# Designing a nanobody against ARAD1B14146p

The target is ARAD1B14146p, from Trichomonascaceae.

Target sequence: MLRSAQHTRGAVTLFHSPASAVSRRLVELVKANYNNPAKQNFDIDITEDKPTPEQLKTLEGFTKDLSSRPLLVDWFHGRVASDEQQAKTILEKLVESKGE

Starting nanobody, numbered sequentially along the chain: QVQLVESGGGLVQAGGSLRLSCAASGRTSSTYRMGWFRQAQGKEREFVATINLRDGSTYYTNSVKGRFTISRDDATNTVYLQMNSLKPEDTAIYYCAASDYRVSGGTAFALFVDYWGQGTQVTVSS

The predicted pose of the binder on its target:
Amino acid sequence: MLRSAQHTRGAVTLFHSPASAVSRRLVELVKANYNNPAKQNFDIDITEDKPTPEQLKTLEGFTKDLSSRPLLVDWFHGRVASDEQQAKTILEKLVESKGE
Amino acid sequence: QVQLVESGGGLVQAGGSLRLSCAASGRTSSTYRMGWFRQAQGKEREFVATINLRDGSTYYTNSVKGRFTISRDDATNTVYLQMNSLKPEDTAIYYCAASDYRVSGGTAFALFVDYWGQGTQVTVSS
């Protein structure tokens, strides 16, 4: 079930802020959880831009709580993380379920 | 596993052109993205351009848009950087880079480089 034309295949977007220690830790978590490229079935996008209007519309469908800026989004499963622990959980689920 | 060899650097006058080449060898079948970085003396290495090897899409840092073109030759596993309208500010060591990760955009590419070349010097005289 596709959520956005920009992410028509399984995709994870990290809305990265280089000045944020939390955001830098999320980059490291993504690298650690995505360290087998031959088995990956989803794209990783890391951007310093704010979500586009189309992305925001899709995100409103994923979560009732729009007061927090999302840090990491799993577009295919409709999962949104606004903090490091939520992002870790999403990434672990993606690694465990990516397979075969 | 993947070796990257750059060539085509040199000395050129401002306004001139150069074409850099990056030949990839070894176990290249899982390589997803290639591109170029540069490092001027006394500065940090910075992203220049990248190409997605699956769909051919390209992305450039703003200072080179309209002047530089990245392209590929799948038959020879070679990526090129055509540099036109060169300025003294383009003087740097240019490094080829590659990633096996399915990353998109310049920011993700910069964070996930797997393989680096040794670099080739480009010097643009005024």

All the structures and binding outcomes here come from computation, and none has been measured.

## CDR3 along the target's helix and strand

The first candidate makes three CDR3 mutations, S104K, T107R and F112Y, and is predicted to weaken binding sharply. In the starting design, S104 hydrogen-bonds to the target's D45 and the backbone of I44, T107 rests on target I46, and F112 lies against target V30, K31 and I46. The mutant has no reliable pose, and the blame cannot be divided. The starting design remains the template, the best so far and the base for new mutations.

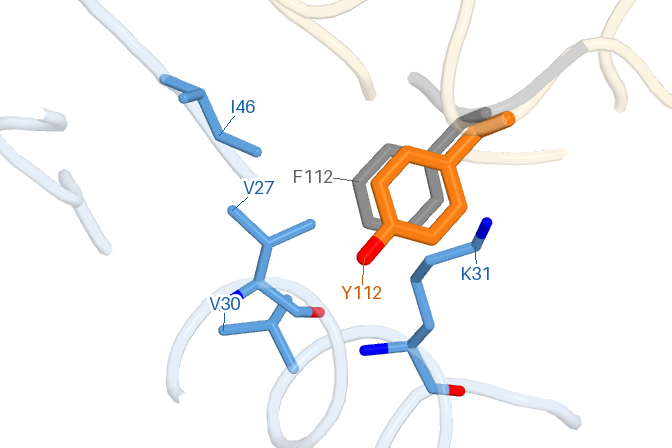
F112Y laid onto the template's pose by target V27, V30, K31 and I46, with the old side chain gray, the new one orange and the target blue. The close-ups each come from a single predicted structure, whose polar contacts are dashed; the text follows the consensus of the predictions, so the two can differ.

F112V alone scores far below the template. Valine is hydrophobic but short, and probably cannot bridge from the target's helix at V30 and K31 to its strand at I46, as the ring does.

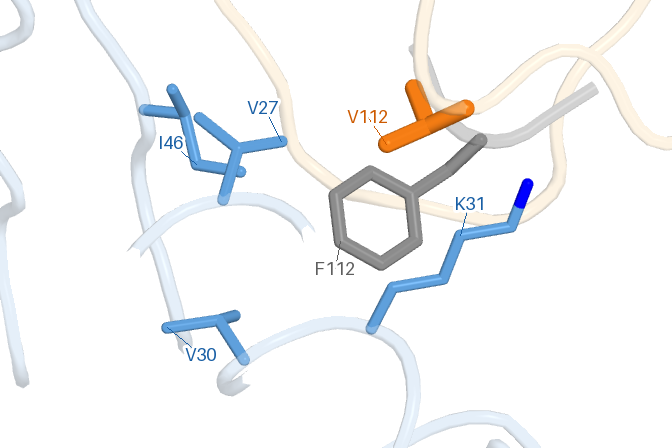
F112V near target V27, V30, K31 and I46.

V103M is computed to be strongly unfavorable. The binder's V103 only grazes target I44, and the mutant's placement is uncertain, so the contacts leave this loss unexplained.

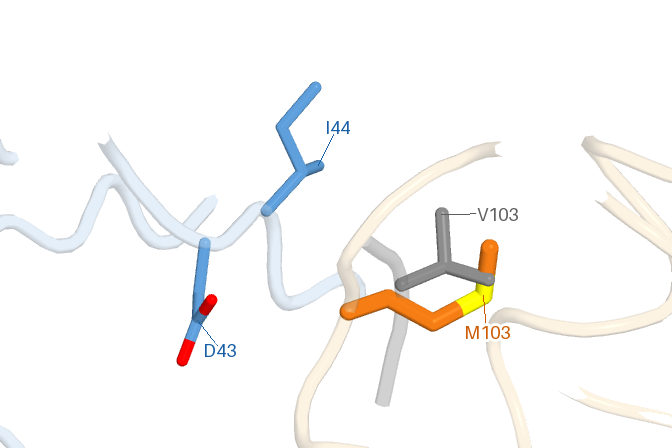
V103M overlaid on the template's pose, beside target D43 and I44.

R102H is expected to reduce affinity. Although the binder's R102 sits near a like charge, target R9, it forms a salt bridge with D43 and pairs backbone to backbone with I44. No dependable pose emerges for histidine, which is shorter and mostly neutral and probably gives up the salt bridge.

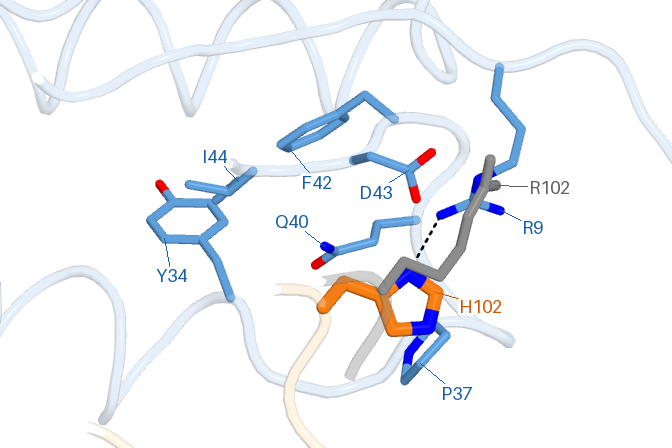
R102H amid target R9, Y34, F42, D43 and I44.

With F112G, binding is predicted to weaken greatly. Glycine leaves no side chain to cover target V30, K31 and I46, which fits the idea that this position needs nonpolar reach.

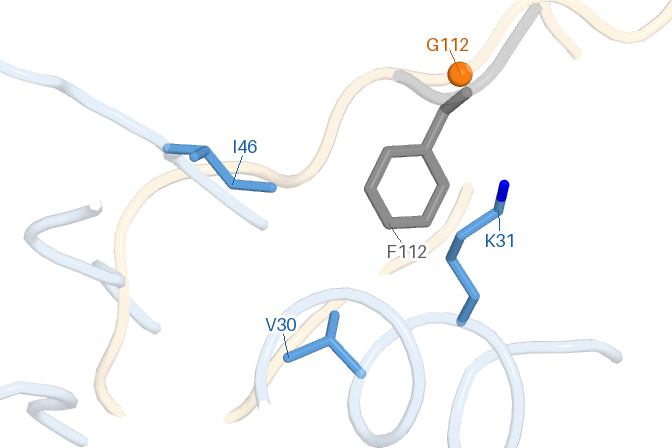
F112G superimposed on the template's pose, facing target V30, K31 and I46.

## The two sides of the CDR3 contact

D100R scores below the template. The binder's D100 leans on P37 in a target loop. A long, positive side chain may fit poorly there, though the mutant's pose is too uncertain to tell.

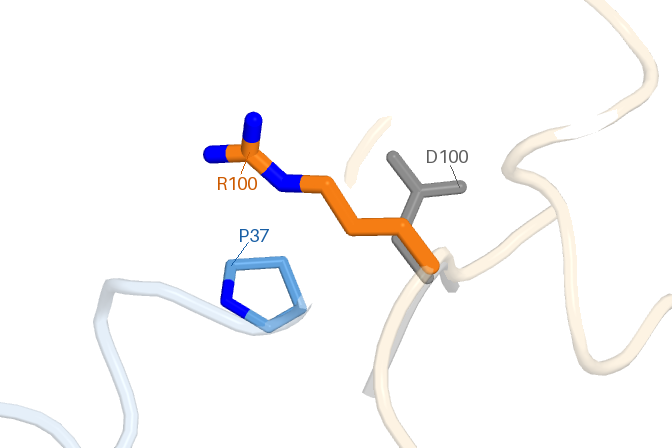
D100R next to target P37.

T107F is computed to be unfavorable. It swaps a small, polar residue touching target I46 for a nonpolar ring, and the complex no longer settles into a convincing arrangement. Hydrophobic bulk alone seems insufficient here.

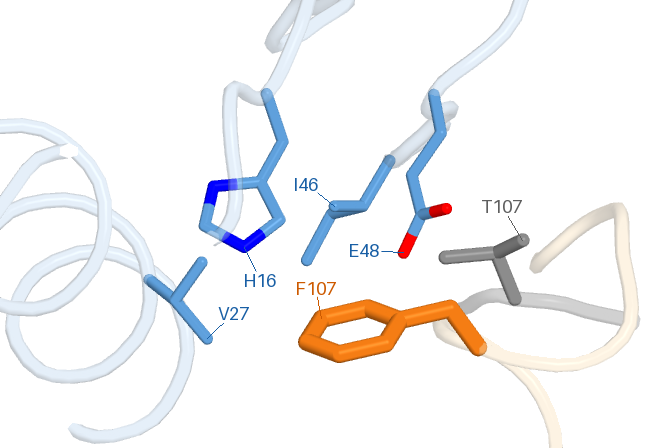
T107F with target H16, V27, I46 and E48.

Together, V103D, S104Q and F112Q are expected to reduce affinity severely. They put a charge near target I44, replace the serine that bonds to D45, and offer a polar amide to V30, K31 and I46. Any of these could hurt, and there is no trustworthy structure to consult.

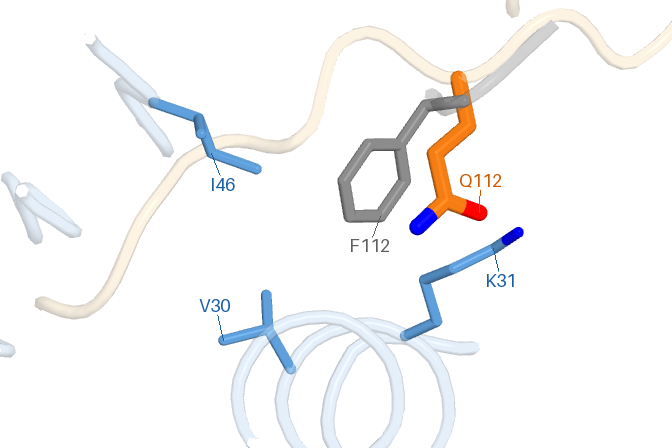
F112Q placed on the template's pose, near target V30, K31 and I46.

The combination of T107Y, A108S and F112M is predicted to strengthen binding, and becomes the template. Where T107 touched only target I46, tyrosine lies against H16, I46, T47 and E48 and hydrogen-bonds to E48. The binder's S108 trades alanine's packing on I46 for a hydrogen bond to that residue's backbone. M112, long and flexible, keeps the phenylalanine's partners and adds target I44.

Elsewhere, the binder's S30 and D100 gain backbone hydrogen bonds to target Q40, its Y101 picks up K31, and both D100 and Y101 leave P37. This candidate alone cannot say which mutation deserves the credit.

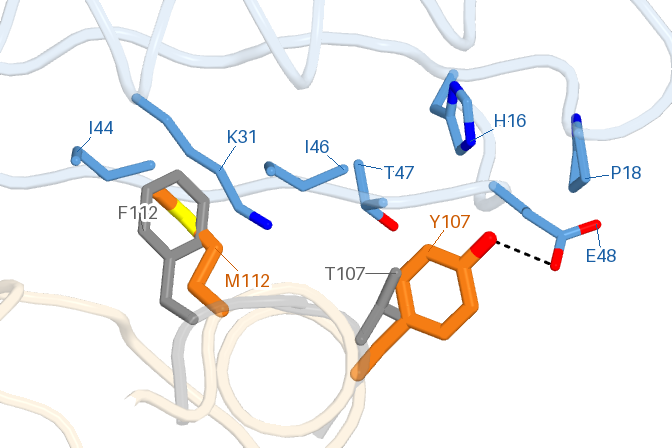
F112M and T107Y among target H16, K31, I44, I46, T47 and E48.

D100P scores above that template and replaces it. The backbone hydrogen bond from position 100 to target Q40 gives way to proline packing on P37. The binder's R102 also gains a backbone hydrogen bond to target Y34, while Y107 slips off H16. Proline offers a compact nonpolar surface and restricts the backbone, so it may help hold CDR3 in a useful shape.

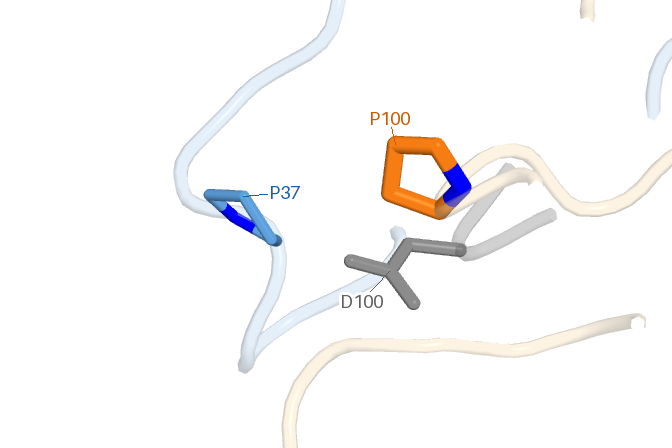
D100P alongside target P37.

## CDR1, CDR2 and the strand's edge

R54I, in CDR2, scores about level with the template and is not kept. Neither side chain makes lasting contact with the target, which probably explains why the lost charge matters little.

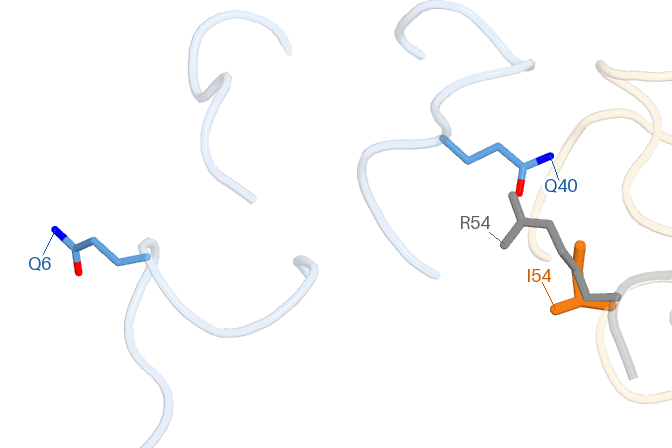
R54I with target Q6 and Q40.

Combining T31I, R54I and Y59K is computed to be roughly neutral, so the template stands. None of these CDR1 and CDR2 positions engages the target steadily, before or after. The binder's Y107 regains target H16, with no evident benefit.

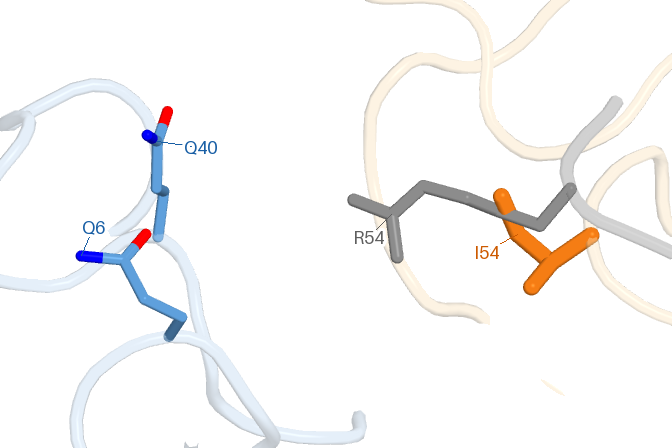
R54I in the triple mutant, with target Q6 and Q40.

R54I and Y59K with S108A are expected to leave affinity about the same, and are also set aside. The CDR2 positions still lack steady contacts, and Y107 again meets target H16. Alanine at 108 packs on target I46 in place of serine's hydrogen bond, suggesting that either small residue can serve.

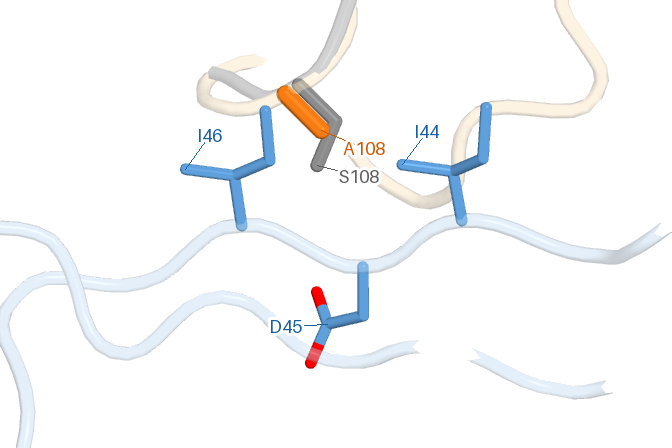
S108A beside target I44, D45 and I46.

## Backbone pairing and the side chains around it

S30R, S104Y and L111Q together are predicted to weaken binding markedly, and the nanobody shifts on the target. Its S30 only brushed target P37 and A38, whereas arginine hydrogen-bonds to Q40. Y104 lies on target D45 and T47 and pairs with the backbone of I46 instead of I44. Q111 keeps leucine's backbone bond to target K31 but exchanges packing on I46 for a hydrogen bond to H16.

The binder's Y101 gains a hydrogen bond to target N35, and its R102 forms a salt bridge with D45 while losing Y34, F42 and the I44 pairing. CDR3 appears to have slid along the strand, and the new polar contacts do not seem to compensate.

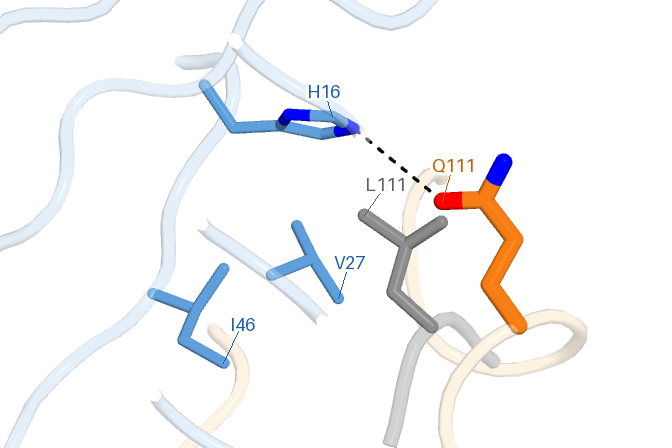
L111Q near target H16, V27 and I46.

A candidate carrying R54G, S108Y and M112I scores far below the template and cannot be placed with confidence. Position 54 had no steady contact to lose. Tyrosine may crowd the backbone of target I46, where serine bonded, and branched isoleucine may not span target K31, I44 and I46 as methionine does. Neither effect is isolated.

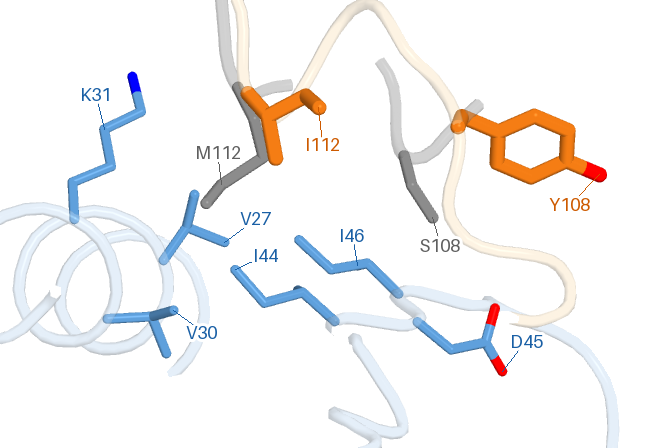
S108Y and M112I mapped onto the template's pose, by target V30, K31, I44, D45 and I46.

Y107T, a single reversion, is expected to reduce affinity. Threonine hardly reaches target I46 and E48, losing the tyrosine's packing along I46, T47 and E48 and its hydrogen bond to E48. Since phenylalanine scored below threonine in the starting design, the hydroxyl may matter along with the ring, although the backgrounds differ.

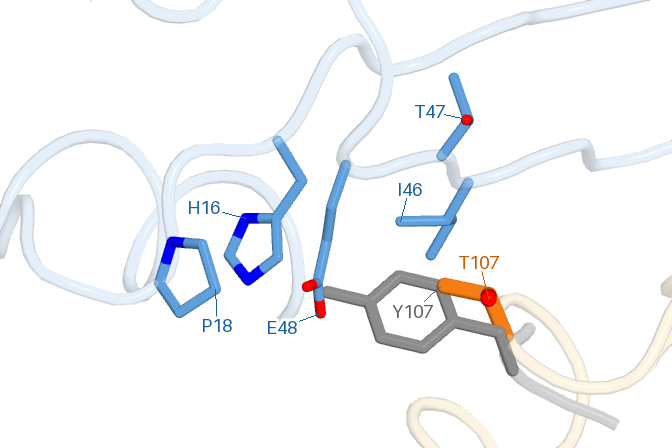
Y107T with target H16, I46, T47 and E48.

The set Y32F, R102N and Y107D is computed to be highly unfavorable, with no reliable pose. The binder's Y32 had no steady contact. Asparagine cannot reproduce R102's salt bridge to target D43, and aspartate removes the ring at 107 while bringing negative charge toward target E48. Both are plausible causes.

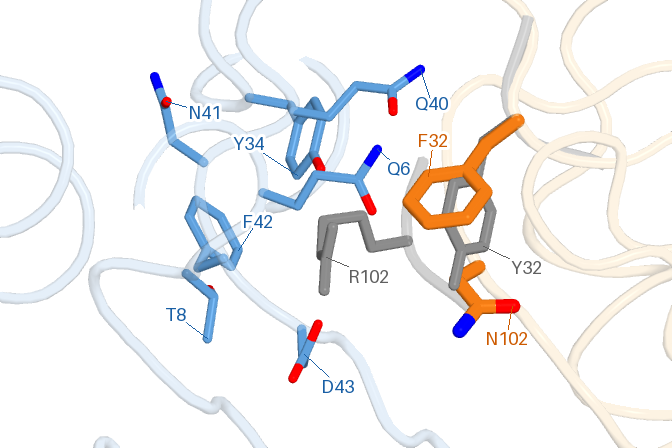
R102N and Y32F overlaid on the template's pose, near target Y34, Q40, F42 and D43.

## What the target wants

The best design overall carries D100P, T107Y, A108S and F112M. It scores far above the start, though its predicted interface is only moderately confident.

Final sequence: QVQLVESGGGLVQAGGSLRLSCAASGRTSSTYRMGWFRQAQGKEREFVATINLRDGSTYYTNSVKGRFTISRDDATNTVYLQMNSLKPEDTAIYYCAASPYRVSGGYSFALMVDYWGQGTQVTVSS

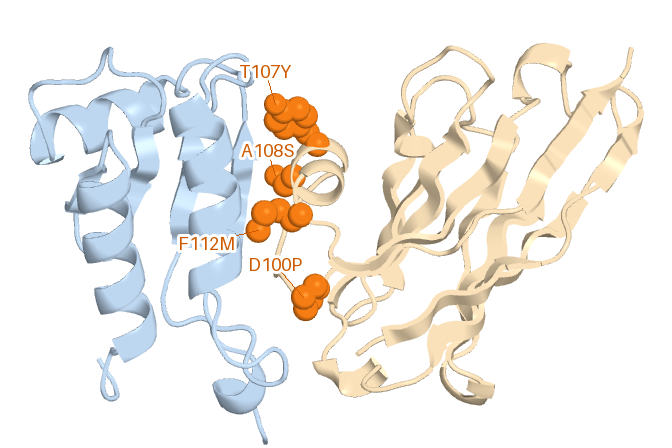
The final complex, with the target pale blue, the binder pale orange and the side chains that differ from the start as orange spheres.

The predictions favor an interface carried by CDR3, with binder positions 102 and 104 paired to the backbone of target I44. They favor arginine at 102, reaching target D43, and proline at 100, against P37. The binder's Y101 covers target K31, Y34 and I44, and V103 and S104 are best left alone on this evidence.

Around target I46, they favor tyrosine at 107, which also bonds to E48, and a small serine or alanine at 108. Leucine at 111 adds packing on I46. Position 112 appears to need a nonpolar side chain long enough to join helix and strand, such as methionine or phenylalanine.

The predictions argue against shrinking 112, removing the charge at 102, and placing arginine at 100, methionine at 103 or phenylalanine at 107. Bulky residues at 104 or 108 and polar ones at 111 or 112 are suspect, though tested only in combinations. Mutations at 31, 54 and 59, which lack steady target contacts, offer no predicted gain.